Fitting a minibinder to the strands of a bacterial thioesterase domain

The surface this binder covers is a stretch of beta strand rich in charged side chains, together with a proline-containing loop and part of a nearby helix. It belongs to a bacterial thioesterase domain-containing protein, and the binder is a helical minibinder of 75 residues.

Target sequence: MEHPYAELIGFHFEEQRPGYSRCVLEVGDKHRNPHGVTHGAVLYALADTGMGAALYPTLEPGQMCATIQITMNYFKPVVSGVVTCTTEVVNRGKTVAHLESRLFAGELLVATANGNYSIFTPRGSAS

Starting binder: QVERAYAAGGPDTQEAYRWLRRQIQELAAGPRDPRQMRVVRRSLESLREEARGTSEAAIVSVLVEYLLRALRALQ

In the starting model, the binder's third helix lay along the strand. Its V39 rested on target F13, E14 and E15, and its R42 on target E14. Binder S43 hydrogen-bonded to the backbone of target Q16, binder S46 hydrogen-bonded to target E15 and R17, and binder E50 formed a salt bridge with that same arginine. From the second helix, W19 covered target R17, P18, Y56 and P57, while the binder's own E15 touched target P18.

A script made each mutant from the working design, meaning the best one so far. All structures and effects here were computed, not measured.

The predicted binding verdict on R38E with S43E was much worse. Binder R38 had only grazed target E14, whereas S43 had bonded to the backbone of target Q16. The mutant had no reliable placement on the target. Two new negative charges beside an acidic stretch may have been repelled, though neither mutation was tested alone.

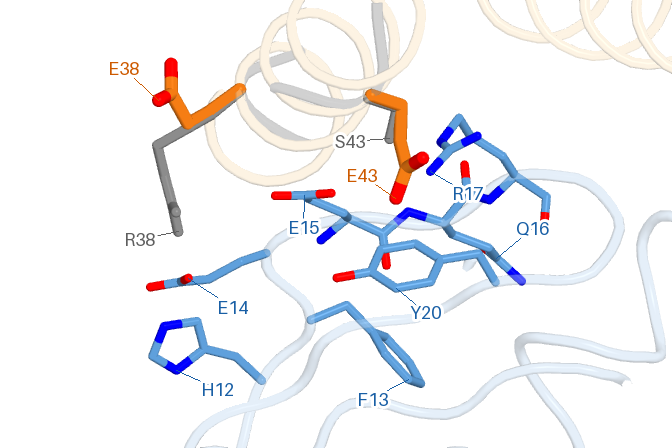
Binder S43E and R38E near target E14, E15 and Q16, with old side chains in gray, new ones in orange and target residues in blue. In every panel, a dashed line is a polar contact in that particular model; the discussion ignores those that don't recur across predictions.

The thing to know about L20M with S43K is that it sharply weakened the predicted interaction. Binder L20, on the second helix, had brushed target Q16, and no convincing complex remained. Serine can bond to a backbone at very close range, so a long lysine may simply not have fitted.

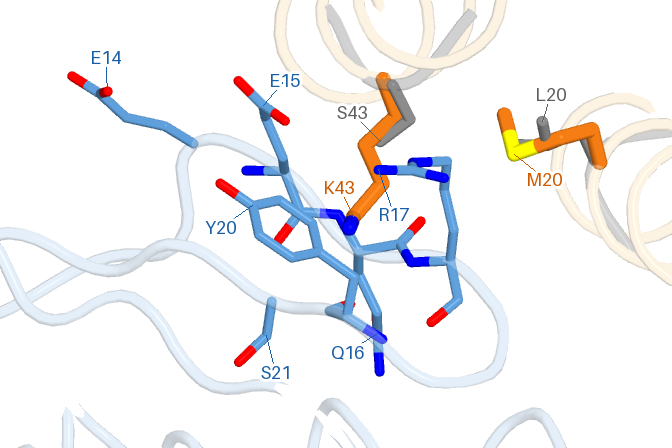
Binder S43K and L20M, with target E15, Q16, R17 and Y20.

With L20N and L47Q included, the binder was expected to fall far short of the working design. The two leucines had made only glancing contact with target Q16 and R17, respectively, yet the binding position became uncertain. Polar amides may have disturbed greasy packing between the binder's own helices.

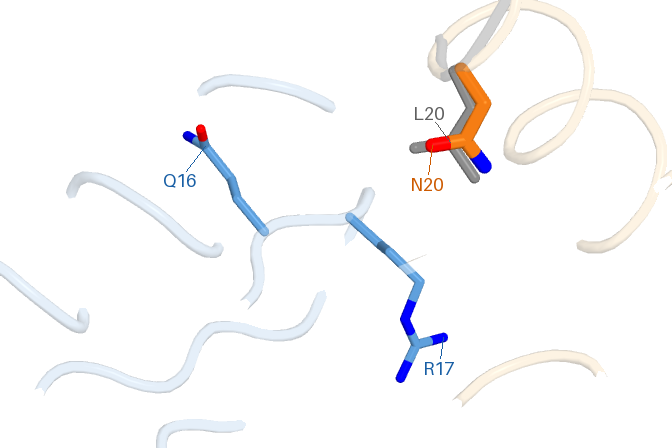
Binder L20N, with target Q16 and R17.

In the V39K mutant, modelled binding was far weaker than in the working design. The binder's valine had nestled against target F13, E14 and E15, and this one mutation left the complex unresolved. Lysine might seem a good partner for two glutamates, but a compact nonpolar fit apparently mattered more than opposite charge.

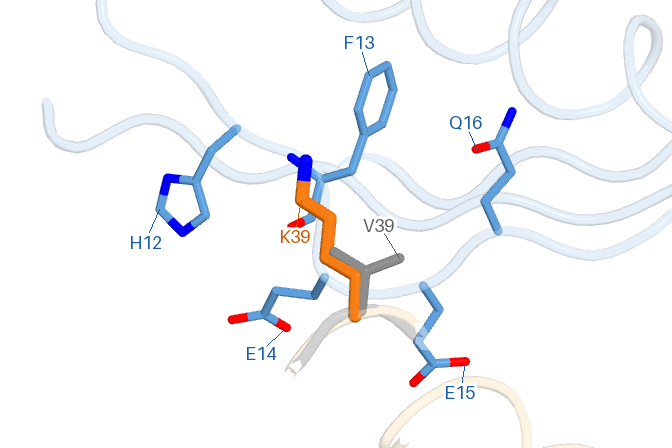
Binder V39K, with target F13, E14 and E15.

Consider T13S with Q25R, which greatly lowered predicted affinity. Both positions lay on the binder's second helix and neither had touched the target consistently, yet the mutant could not be placed with confidence. The contacts do not explain this result.

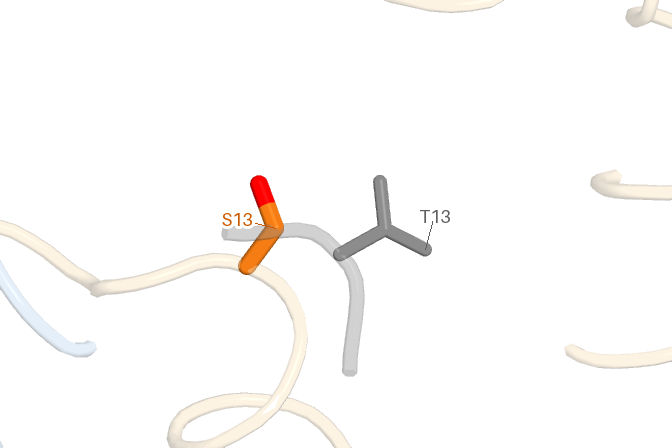
Binder T13S, with no target residue close enough to be drawn.

For L20Y with S46D, the computed verdict was a steep decline. Binder S46 had hydrogen-bonded to both target E15 and R17, and no dependable arrangement replaced that one. A hydroxyl can donate and accept hydrogen bonds, whereas aspartate would suit the arginine but repel the glutamate. The bulky tyrosine at binder position 20 could also have contributed.

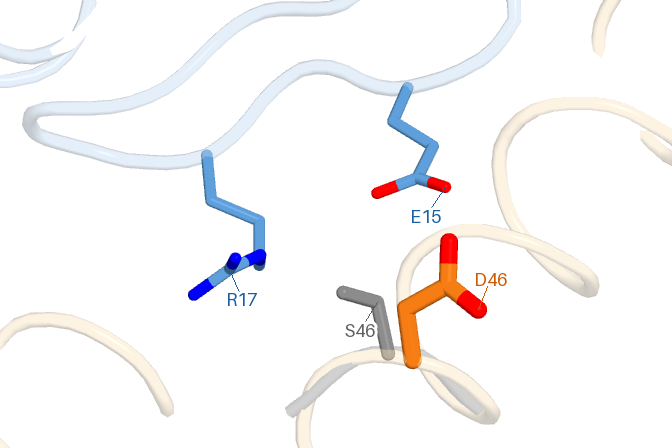
Binder S46D, with target E15 and R17.

Q36N left the predicted interaction about where it was. On the binder's third helix, glutamine had just skimmed target M1, and asparagine did the same. Shortening an amide side chain at the rim of the interface evidently changed little, and the mutation was not kept.

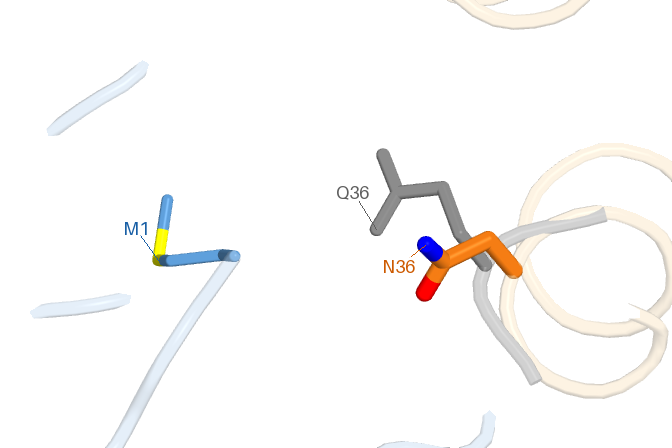
Binder Q36N, with target M1.

As long as it carried R38V and S43E, the binder was predicted to trail the working design badly. Neither the light touch on target E14 nor the bond to target Q16 could be traced, because the model found no trustworthy fit. Glutamate at binder position 43 had now fared poorly alongside two different replacements for R38, which made it the likelier cause, although both mutants also lacked that arginine.

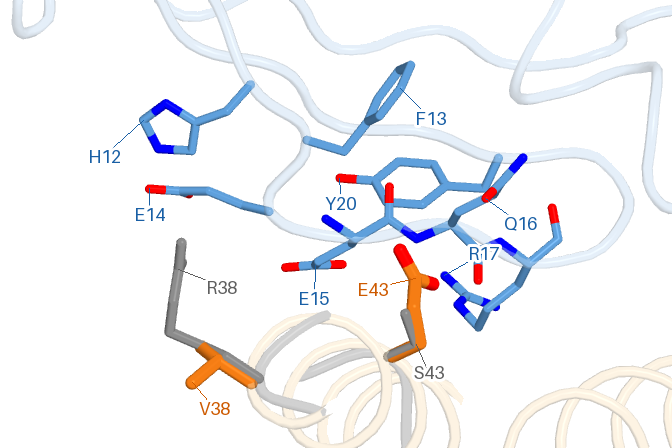
Binder S43E and R38V, with target E14, E15 and Q16.

In the mutant combining W19Y and R41E, predicted binding was much weaker, with no clear docking position. Binder W19 had spanned target R17, P18, Y56 and P57, while binder R41 had no regular partner there. Tyrosine's smaller ring may have covered that patch less well, but the charge reversal at position 41 cannot be excluded.

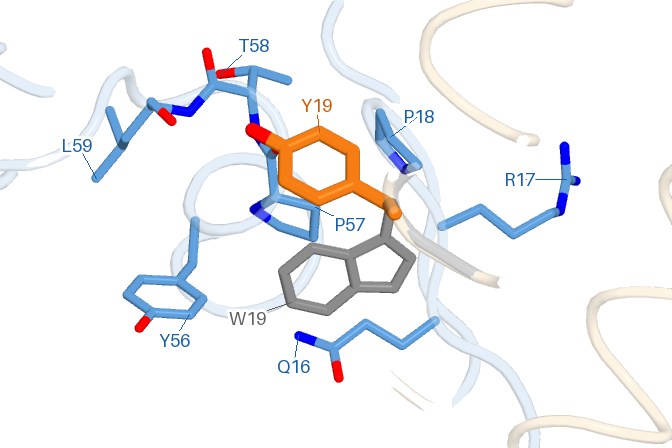
Binder W19Y, with target R17, P18, Y56 and P57.

Take S43D with E50Y, for which computed affinity dropped a long way. The original residues had supplied the hydrogen bond to target Q16 and the salt bridge to target R17, and without them the binder's location was doubtful. Aspartate lacks serine's ability to donate a hydrogen bond, and tyrosine lacks glutamate's charge, so either could have been responsible.

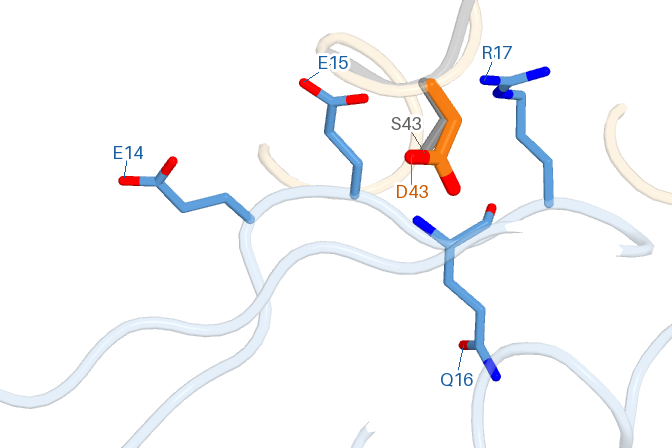
Binder S43D, with target E14, E15, Q16 and R17.

The verdict on Q36K was improved predicted binding, and this mutant became the working design. Glutamine had faintly touched target M1, while lysine made no lasting target contact, so no direct interaction explains the gain. Extra positive charge might have complemented the acidic target surface from a distance, which neutral asparagine could not have done.

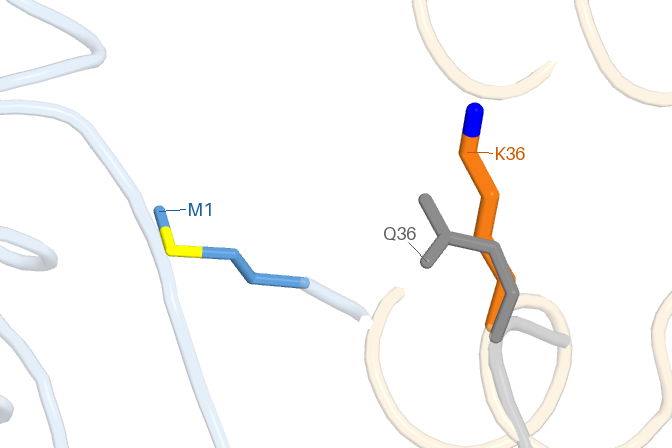
Binder Q36K, with target M1.

What D33Y with L47D did was weaken the modelled interaction severely. In the working design, D33 in a binder loop sat near the like-charged target E2, and binder L47 leaned on target R17. Removing a repulsion sounds helpful, but the mutant yielded no credible complex. As with L47Q, losing the leucine's nonpolar packing was a plausible, unisolated cause.

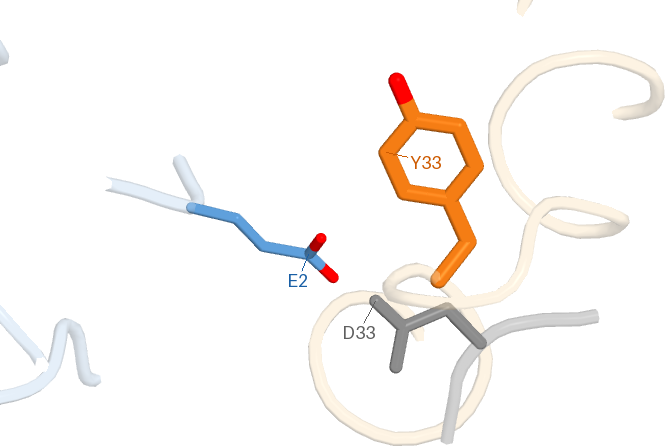
Binder D33Y, with target E2.

With R42S and S43R in place, the binder was expected to bind far less well than the working design. Binder R42 had lain against target E14 and formed a salt bridge with it, and the mutant's contacts were too uncertain to read. Besides removing that bridge, the pair put a very large side chain where serine had met the target backbone, probably crowding it.

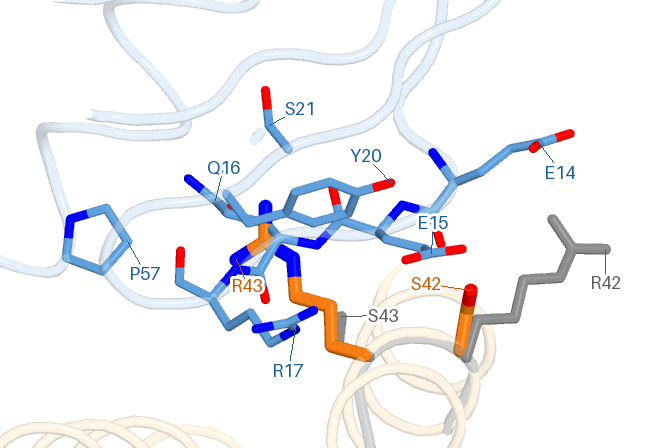
Binder S43R and R42S, with target E14, E15, Q16 and R17.

In the E50K mutant, the computed hold on the target was far weaker. Binder E50 had paired with target R17, and reversing its charge was enough to leave the binding mode undefined. The natural inference is that an attraction had become a repulsion between two positive side chains.

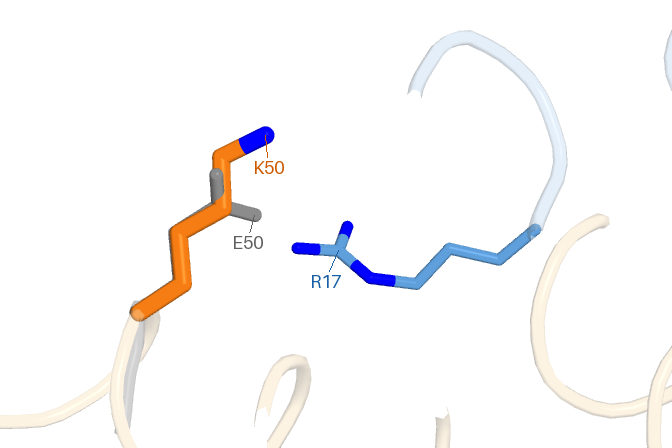
Binder E50K, with target R17.

Consider the binder mutations E15L and S61D, which together raised predicted affinity and joined Q36K in the working design. Leucine sat against target P18 as glutamate had, while position 61, on the fourth helix, had no consistent target contact before or after. A nonpolar side chain is a sensible match for a proline ring, although the gain can only be assigned to the pair.

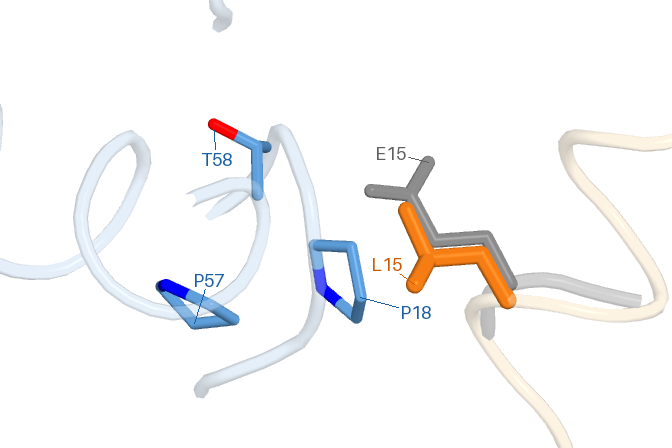
Binder E15L, with target P18, P57 and T58.

On L15Y with E50N, the predicted verdict was a large loss of binding. The pair replaced the leucine on target P18 and the charge facing target R17, and no well-defined complex emerged. Neutral asparagine cannot form a salt bridge, which fits the earlier results at binder position 50, but tyrosine may also have been too bulky.

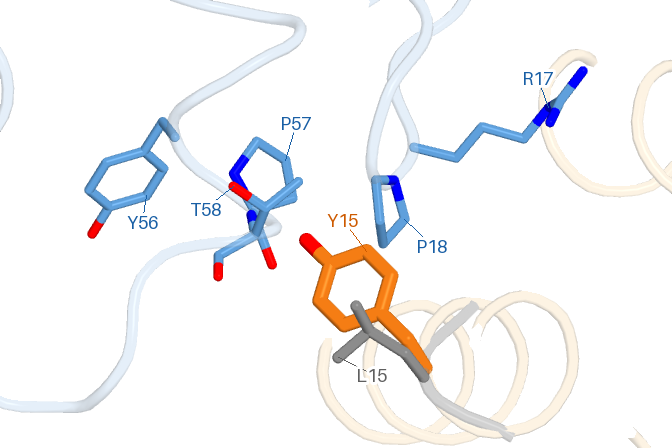
Binder L15Y, with target P18, P57 and T58.

The thing to know about R42N with E45L is that it strengthened the predicted interaction, and both mutations were kept. Binder position 42 traded its packing and salt bridge with target E14 for hydrogen bonds to that residue's backbone and side chain. A short amide may suit this close approach better than a flexible arginine. Binder position 45 made no persistent target contact in either form, though leucine could have helped indirectly.

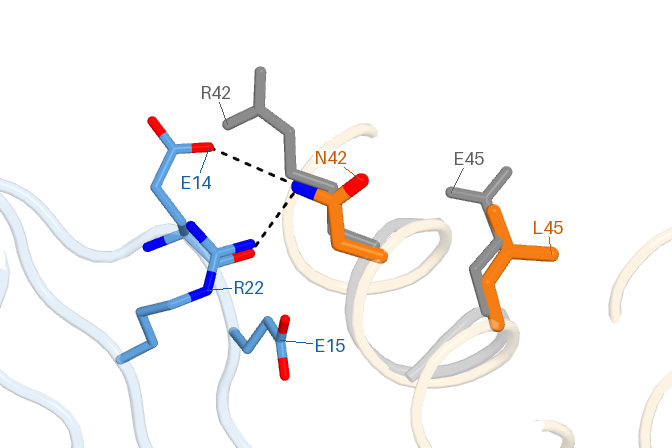
Binder R42N and E45L, with target E14, E15 and R22.

That mutant was the best design overall. It carried E15L, Q36K, R42N, E45L and S61D, and was predicted to bind far better than the start.

Final binder: QVERAYAAGGPDTQLAYRWLRRQIQELAAGPRDPRKMRVVRNSLLSLREEARGTSEAAIVDVLVEYLLRALRALQ

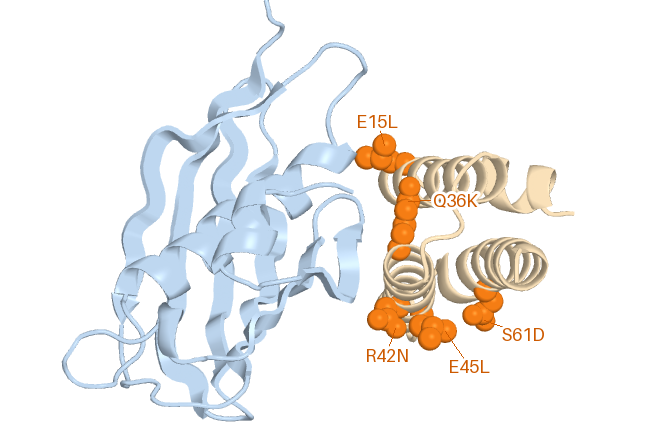
The whole final complex, with the target in pale blue, the binder in pale orange and side chains that differ from the start as orange spheres.

The final interface was modelled with confidence. Binder L15 lay against target P18 and T58, binder A16 against P18, and binder W19 across Q16, R17, P18 and P57. At the other end, binder R35 rested on and hydrogen-bonded to target H12, while binder R38 formed a salt bridge with target E14.

Against this target, the predictions favor a helix that follows the strand closely. The clearest evidence, from single mutations, supports a compact nonpolar residue at binder position 39 and an acid at position 50 facing target R17, with lysine to be avoided at both. Lysine was instead favored at position 36, on the rim.

More tentatively, the paired mutations favor short hydrogen-bonding side chains along that helix, namely N42, S43 and S46, and broad or nonpolar ones over the target's proline patch, namely W19 and L15. They argue against making the binder's L20 and L47 polar, and most consistently against a charged or bulky residue at position 43, where a small serine reaches the target's backbone.